Client: The target is tellurite resistance protein TerB from Robiginitalea.

Target sequence: MEFNLLEKLAVLKAIDEVIQMDQEIKLGEVKFMDRLSEAMDFDPALVLEARRAEPAEAIAVLKAMPEPQKQTLARLMNEAANADGEVDEREIQFIYRVFNAAGIDLKI

Starting antibody Fv: VH: QVQLQESGAGLVKPSETLSLTCGVAGGSISDYFWSWIRQPPGKGLEWIGEIFDDEYPLYNPSLKSRVTISVDTSKSQFSLKLSSVTAADTAVYYCARLGGGTSGGGGFDYWGQGTLVTVSS VL: DIQMTQSPSILSASVGDRVTITCRASQSTISFHAWYQQKPGKAPTLVIYDASKRPSGVPSRFSGTESGTEFTLTISSLQPDDFATYYCQQSGGGRITFGQGTKLEIK

A model of the two together, with the target as the first chain:
């Protein structure tokens, strides 16, 4: 199951904004982004384009994803966050809150 | 139906630690975000912090140095400790659950009844 | 840090009126907005989540909208049960922030 460009940009926008607001970028956040980018097949350099998107548009794209895609995204995010020995749990928790609120249920 | 109930001492002396417990009934404590929110008498709501599952708290930066939130999954409870209290910490304290996408997403869909904690010498 | 400015602080209205309460965020962020009703001596209750959705049991006269950094709560035909204090909420910036509140009073 693949994600289109708008979906990739919305995901990247939401994660990047959380990381930027933390003001303490940690190795765990970088590794999480790298693992997720690989799993979703997108170039993290797209972050520059994602930063130009409006937050409300990104949220609308996340909420509009079909349920199978939301479930796939949730699985990929859990796998990226739970890779052995590399998860920085505190930096990721706010990301999970945002995606859970968009209907991407992270408790699967 | 999920039900939340705060418990703990209603009177705390200055410089001591405020300690509250929220019991969660009628639902799982796992896989949800749980928060403490307070309201000084006659004033607005202030978010204290949250915890996901039993491991990952996130705190309001203005209170961060004094706050501990923890979960006891075996008792279906989560707790608040606020150290070094002053009269400014007098408030009604609420526990609350943050809703997922299908049940109040991004908003607190279940609240406890609230418990007044007074900090007084 | 994201500041929430809620207005008005006090709103006097009559049964049957259409009323609108506004919150404005200091910046545009990834955030989910909610509105709460609180009656004296009671916990807040959720009346709008995700800017415009109503939880089960909330009357259809409650509606919410958002545009840019501004979001509103509207009660289309005010009922006696609606006189209460209302709070908005945002969830961006790594914390949760509430507006200062609007006391909706009978005229």
């Amino acid at each position: 199951m693949e994600f289109n460009l708008l979906e990739k940009l919305a995901v990247l926008k939401a994660i990047d904004e959380v990381i930027q607001m933390d003001q303490e970028i940690k190795l765990g956040e970088v590794k999480f982004m790298d693992r997720l980018s690989e799993a979703m097949d997108f170039d993290p350099a797209l972050v520059l384009e994602a930063r130009r998107a409006e937050p409300a548009e990104a949220i609308a794209v996340l909420k509009a994803m079909p349920e199978p895609q939301k479930q796939t995204l949730a699985r990929l995010m859990n796998e990226a966050a739970n890779a052995d020995g590399e998860v920085d749990e505190r930096e990721i928790q706010f990301i999970y809150r945002v995606f859970n609120a968009a209907g991407i249920d992270l408790k699967i | 139906q999920v039900q939340l109930q705060e418990s703990g001492a209603g009177l705390v002396k200055p410089s001591e630690t405020l300690s509250l417990t929220c019991g969660v009934a009628g639902g799982s404590i796992s896989d949800y975000f749980w928060s403490w929110i307070r309201q000084p008498p006659g004033k607005g709501l202030e978010w204290i912090g949250e915890i996901f599952d039993d491991e990952y708290p996130l705190y309001n930066p203005s209170l961060k140095s004094r706050v501990t939130i923890s979960v006891d999954t075996s008792k279906s409870q989560f707790s608040l400790k606020l150290s070094s209290v002053t009269a400014a910490d007098t408030a009604v304290y609420y526990c609350a659950r943050l809703g997922g996408g299908t049940s109040g997403g991004g908003g607190f869909d279940y609240w406890g009844q609230g418990t007044l904690v007074t900090v007084s010498s | 840090d994201i500041q929430m400015t809620q207005s008005p602080s006090i709103l006097s209205a009559s049964v049957g009126d259409r009323v609108t309460i506004t919150c404005r965020a200091s910046q545009s962020t990834i955030s989910f907005h909610a509105w709460y009703q609180q009656k004296p001596g009671k916990a807040p209750t959720l009346v709008i989540y995700d800017a415009s959705k109503r939880p089960s049991g909330v009357p259809s006269r409650f509606s919410g909208t958002e545009s840019g950094t501004e979001f509103t709560l509207t009660i289309s035909s005010l009922q006696p049960d609606d006189f209460a204090t209302y709070y908005c909420q945002q969830s961006g910036g790594g914390r949760i922030t509430f507006g200062q509140g609007t006391k909706l009073e009978i005229k």

Consultant: All structures and outcomes here are computed rather than measured, with each effect drawn from a comparison of predicted interfaces.

Client: With each chain numbered sequentially, H: and L: marking the heavy and light chains and target residues unprefixed, what do H:F33L, H:G100P and L:I30F do?

Consultant: They are predicted to diminish binding greatly. In the start, H:F33 rests against Q93, Y96 and R97, and H:G100 grazes N100. L:I30 nestles among E17, P55, I59 and V98, with a backbone hydrogen bond to E17. The mutant cannot be placed reliably, so crowding by the new phenylalanine and loop strain from proline are only possibilities.

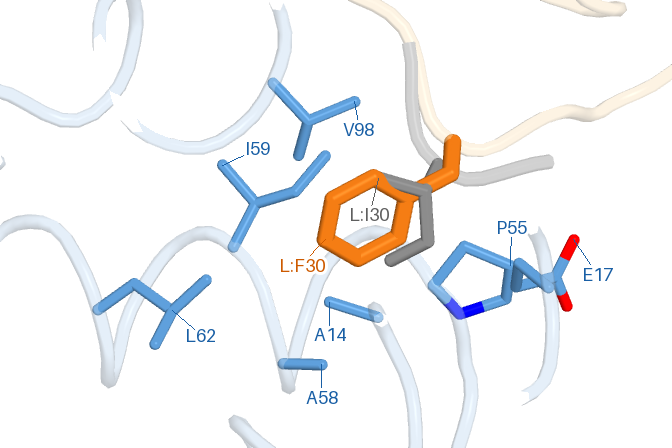
L:I30F is shown near E17, P55, I59 and V98, with the old side chain gray, the new one orange and target residues blue. Dashes in these pictures mark polar contacts in a single prediction; the description keeps to bonds found in a majority of the models.

Client: What about H:E50S with H:Y56R?

Consultant: Predicted affinity falls sharply, and no dependable pose emerges. Serine cannot keep the salt bridge from H:E50 to R97, and arginine replaces a ring lying against E89 and Q93. Both replacements add net positive charge, which may suit this arginine-bearing helix poorly.

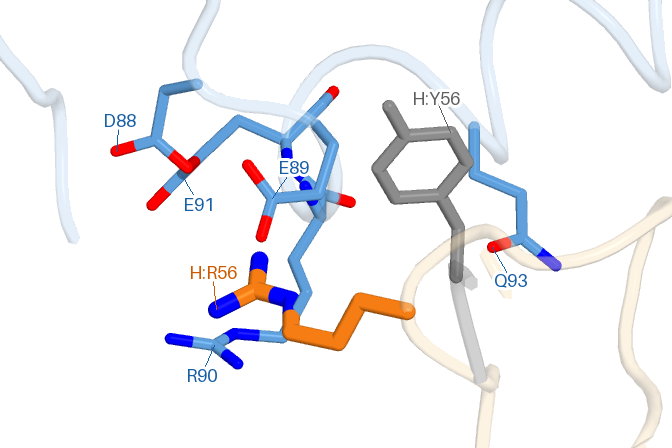
H:Y56R is overlaid on the parent pose beside E89, R90 and Q93.

Client: And H:F33Y, L:G92I and L:G94W?

Consultant: This mutant scores far below the parent sequence, and its position is uncertain. Both glycines originally skim F94, with L:G94 also near R97, so large side chains may not fit. The hydroxyl added at H:33 cannot be judged separately.

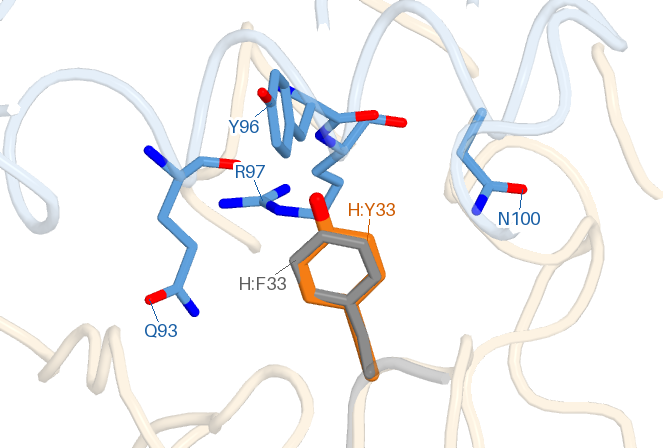
H:F33Y is set on the parent pose near Q93, Y96 and R97.

Client: How do H:F52L, H:G101P and L:I30L fare?

Consultant: Together they are predicted to be very harmful, leaving no trustworthy pose. H:G101 hydrogen-bonds to N100 backbone to backbone, which rigid proline, lacking an amide hydrogen, could disrupt. The leucines also reshape side chains that meet Q93 and the patch around I59.

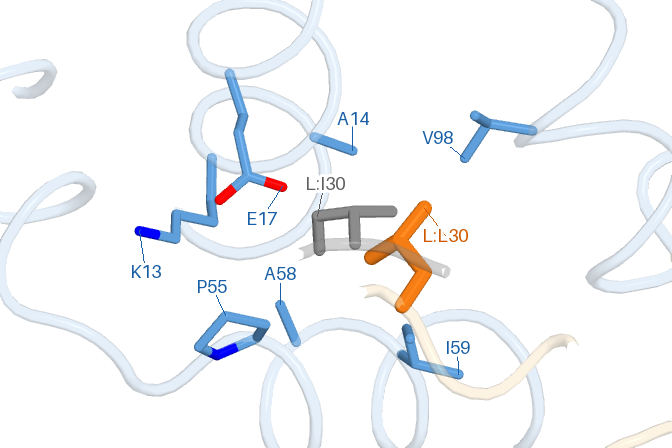
L:I30L appears on the parent pose among E17, P55, I59 and V98.

Client: What happens with L:S91Q, L:G93Y and L:I96Q?

Consultant: Predicted affinity falls steeply. In the parent sequence, L:S91 makes a backbone hydrogen bond to R97, L:I96 leans on that arginine, and L:G93 brushes M21 and F94. The new contacts are unresolved, but longer side chains may crowd this loop.

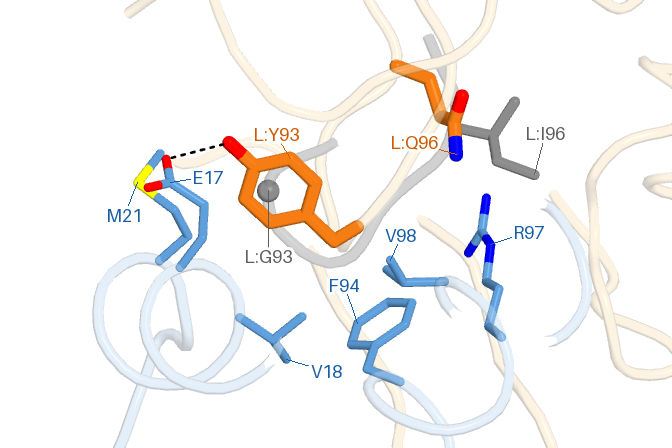
L:G93Y and L:I96Q are drawn with M21, F94 and R97.

Client: What of H:F33N with L:S91T?

Consultant: The pair is predicted to boost binding and becomes part of the parent sequence. H:N33 trades the ring's packing against Q93, Y96 and R97 for a hydrogen bond to Q93, while L:T91 loses the backbone bond to R97 and only grazes it. A small amide may suit that polar surface, though neither replacement can be credited alone.

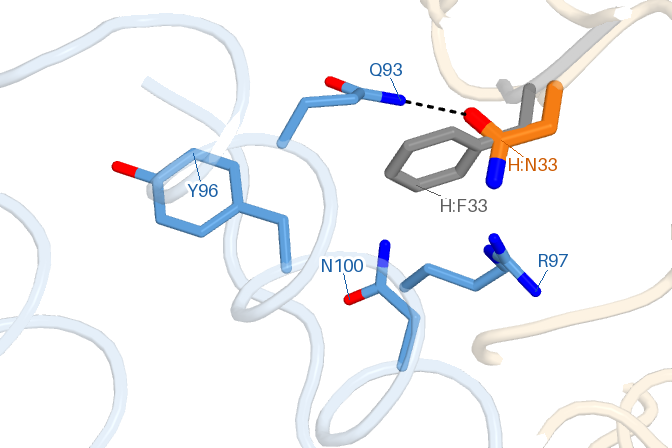
H:F33N is shown beside Q93, Y96 and R97.

Client: How about L:I30H and L:F32W?

Consultant: The mutant scores far below the new parent sequence and has no reliable placement. L:I30 fits against A14, E17, P55, I59 and V98, while L:F32 covers I59, V98, A101 and A102. This largely nonpolar patch may tolerate polar histidine or bulkier tryptophan poorly.

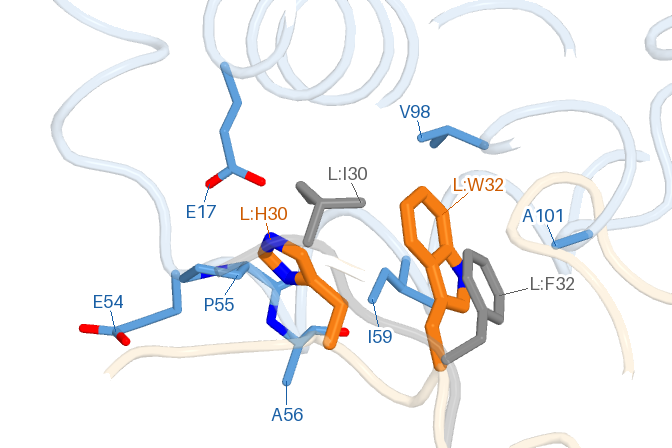
L:I30H and L:F32W are overlaid on the parent pose near E17, I59, V98 and A101.

Client: What do H:F52T, L:S31V and L:F32I give?

Consultant: They are predicted to diminish binding. H:F52 lies against Y96 and K107, whereas threonine merely skims Q93 and I108. L:I32 retains packing only with A101, and L:31 stays marginal at I59. The antibody shifts: H:Y56 moves from Q93 to R90, and H:G101 loses its bond to N100. The rings may therefore help hold the pose.

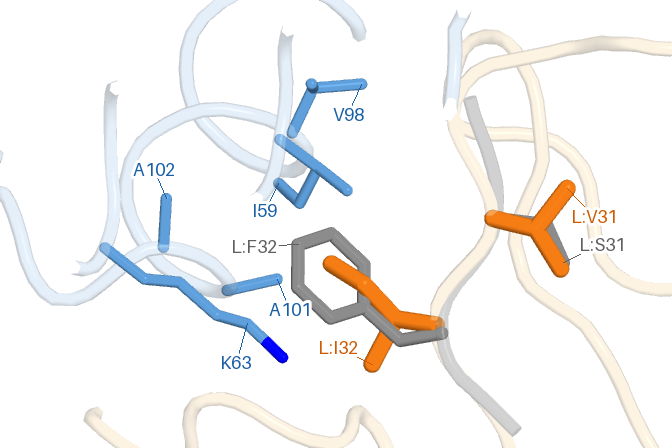
L:F32I and L:S31V appear with I59, V98, A101 and A102.

Client: And L:S31N with L:G93A?

Consultant: Predicted affinity falls. L:31 still just brushes I59, while L:A93 turns a faint touch on M21 into packing against V18 and M21. Its loop gains contacts with R97, and L:I30 loses V98. These changes, mostly gains, do not explain the decline.

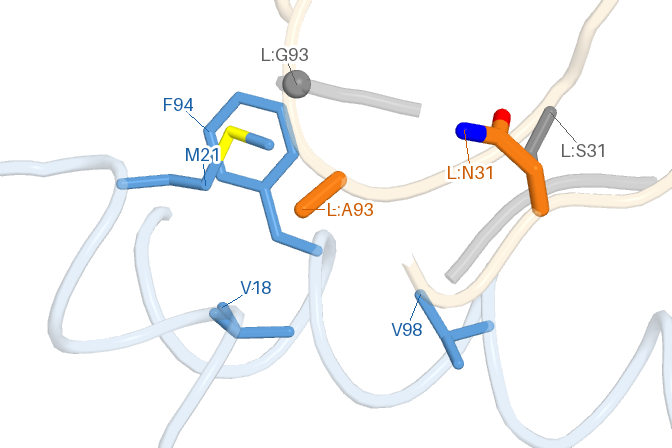
The L:G93A and L:S31N mutant is shown near V18, M21 and F94, with the parent overlaid on its pose.

Client: What is the effect of H:L58F and L:T29N?

Consultant: They are predicted to be very harmful. H:L58 sits against R90, Q93 and F94, whereas L:T29 only grazes E17 and P55. A rigid ring might not fit the leucine's space, but without a credible mutant pose the cause stays open.

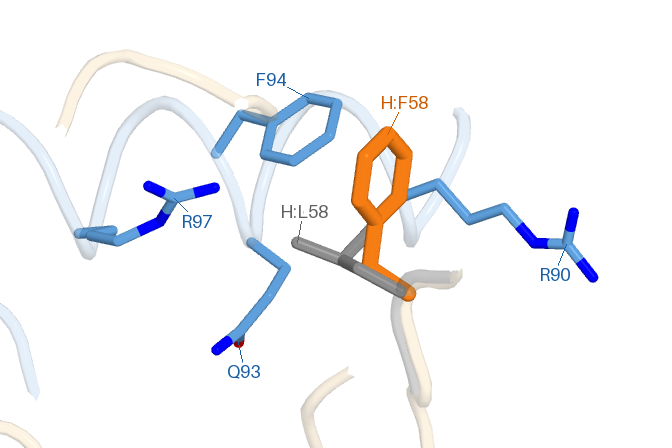
H:L58F is placed on the parent pose beside R90, Q93 and F94.

Client: How do H:D31Y, H:L98W and H:G104N compare?

Consultant: They score far below the parent sequence. H:31 keeps its contact with K107, and H:104 has no steady partner either way. H:L98 presses against R97, but tryptophan only skims R97 and A101. H:L58 also loses R90 and L:F32 loses V98, suggesting that added bulk loosens the fit.

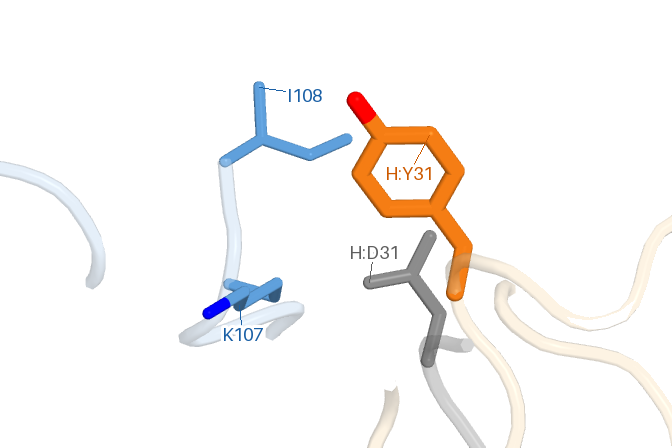
H:D31Y is drawn with K107 and I108.

Client: What about H:G105F, L:S31I and L:R95D?

Consultant: Predicted affinity rises, and all three pass into the parent sequence. Where H:G105 hardly reaches A101, phenylalanine lies against K63 and A102. L:R95 sits near the similarly charged R97, whereas aspartate forms a salt bridge with R90. L:31 remains peripheral. Elsewhere, L:T91 and L:G92 engage R97 and L:I2 meets M21, although L:I30 loses V98. Added packing and better charge pairing are plausible causes, but neither is isolated.

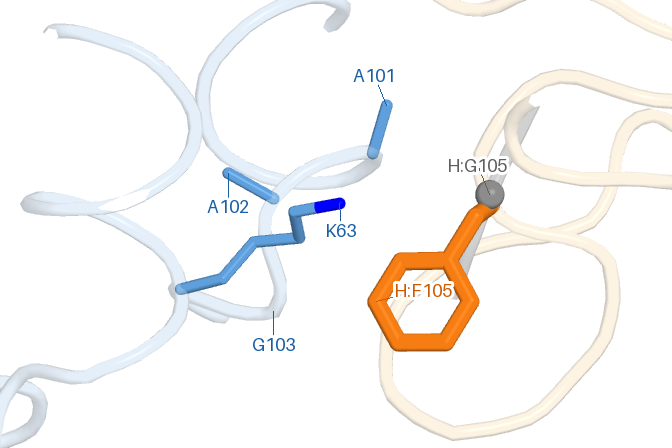
H:G105F is shown with K63, A101, A102 and G103.

Client: What does L:I30F with L:F32A do?

Consultant: It is predicted to diminish binding severely, with no dependable pose. L:I30 now contacts K13, A14, E17, P55 and I59, and L:F32 covers I59, A101 and A102. A ring at L:30 apparently cannot make up for removing the one at L:32, and may itself fit poorly.

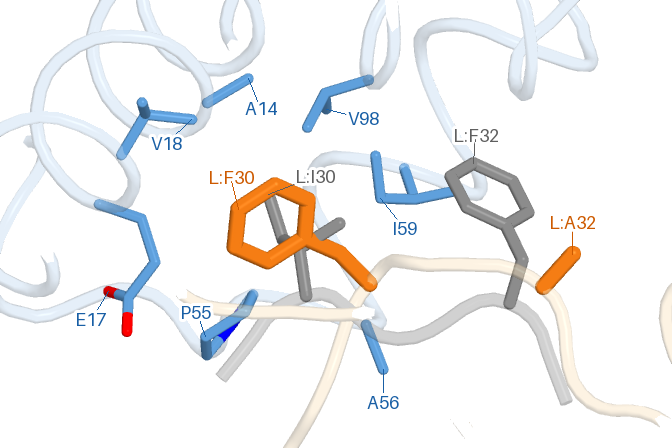
L:I30F and L:F32A appear near A14, E17, P55 and I59.

Client: And H:Y56F, H:G101K and L:D50S?

Consultant: Predicted affinity falls a long way, and the mutant's contacts are uncertain. Serine removes the charge that pairs L:D50 with K63, and lysine may disturb the backbone bond from H:G101 to N100. H:Y56, which rests on Q93, loses its hydroxyl at an unknown cost.

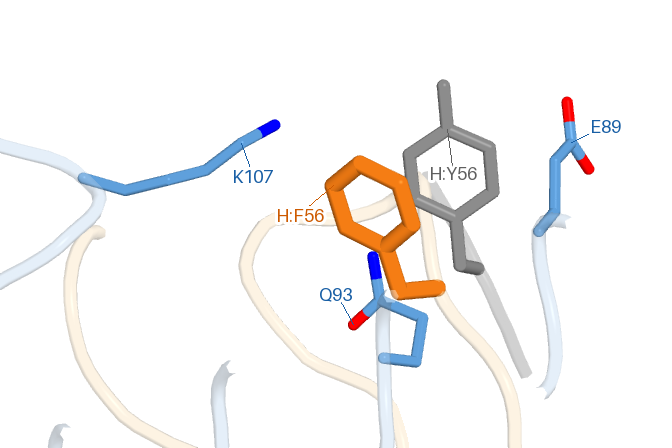
H:Y56F is overlaid on the parent pose near E89, Q93 and K107.

Client: How does L:I30F fare alongside L:H33Y?

Consultant: The pair is predicted to be very harmful, with no convincing placement. L:H33 has no steady target contact, which points suspicion at replacing the closely fitted L:I30. Every mutant carrying L:I30F fares badly, although tyrosine here could also distort the loop from within.

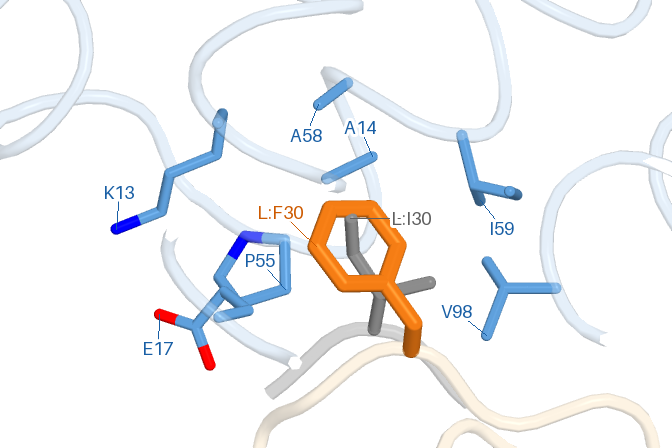
L:I30F is drawn among K13, A14, E17, P55 and I59.

Client: What comes of H:G101M and L:G93V?

Consultant: This mutant scores far below the parent sequence. Methionine exchanges the backbone bond to N100 for packing against Y96, R97, N100 and I108. Valine turns glycine's light touches into packing with V18, M21, D22 and F94, plus a backbone bond to R90. However, the antibody moves: the H:E50 salt bridge switches from R97 to R90, and H:Y56 and H:L58 leave Q93. The added side chains seem to displace a more favorable arrangement.

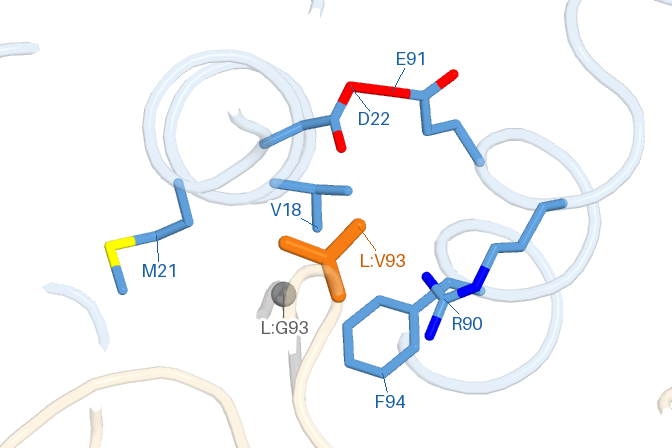
L:G93V is shown near V18, M21, D22 and F94, with the parent overlaid on the mutant pose.

Client: What about H:N33K, H:F52W and H:Y56K?

Consultant: They are predicted to diminish binding greatly, and no reliable pose results. In the parent sequence, H:N33 grazes R97, H:F52 meets K107 and H:Y56 meets Q93. The lysines may be repelled by this basic stretch, and tryptophan may be too large.

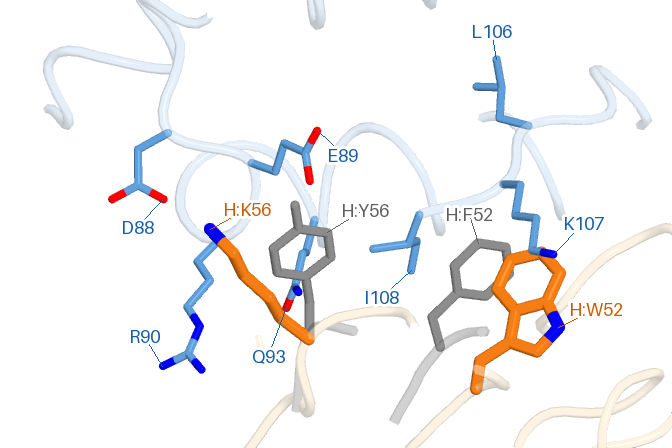
H:Y56K and H:F52W appear with E89, R90, Q93 and K107.

Client: Which design is best overall?

Consultant: The one carrying H:F33N, H:G105F, L:S31I, L:S91T and L:R95D. It scores far above the start, and its interface is predicted with moderate confidence.

Its sequence is: VH: QVQLQESGAGLVKPSETLSLTCGVAGGSISDYNWSWIRQPPGKGLEWIGEIFDDEYPLYNPSLKSRVTISVDTSKSQFSLKLSSVTAADTAVYYCARLGGGTSGFGGFDYWGQGTLVTVSS VL: DIQMTQSPSILSASVGDRVTITCRASQSTIIFHAWYQQKPGKAPTLVIYDASKRPSGVPSRFSGTESGTEFTLTISSLQPDDFATYYCQQTGGGDITFGQGTKLEIK

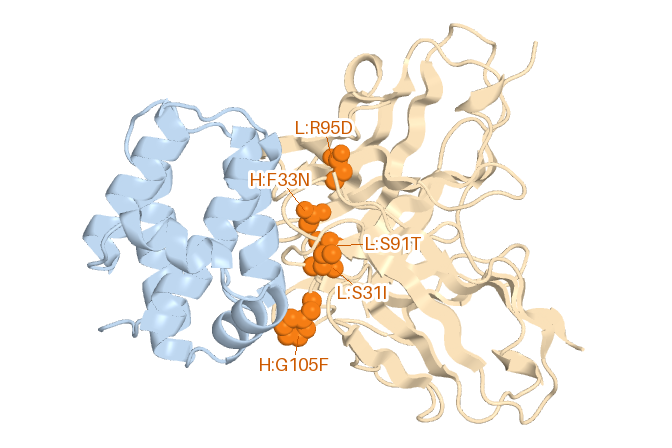
The whole final complex shows the target in pale blue and the antibody in pale orange, with side chains that differ from the start as orange spheres.

Client: What does this target want from a binder?

Consultant: The predictions favor acidic side chains facing its basic ones: H:E50 at R97, L:D95 at R90 and L:D50 at K63. R97 is central, flanked by H:L98, L:T91 and L:I96 and hydrogen-bonded by the backbones of L:G92 and L:G94.

They also favor closely sized nonpolar groups: isoleucine at L:30 between A14, P55 and I59, phenylalanines at L:32 and H:105 around A102, and leucine at H:58 by F94. The rings of H:F52 and H:Y56 cover K107 and Q93, while a small polar residue appears to suit H:33.

Since replacements always come in groups, advice on single positions is inference. With that caution, the predictions argue against rings at L:30, resizing L:F32, extra bulk at H:58 or H:98, and added positive charge facing the R90 to R97 stretch. They favor keeping glycine at H:101 and L:92 through L:94, even where a side chain would make more contacts.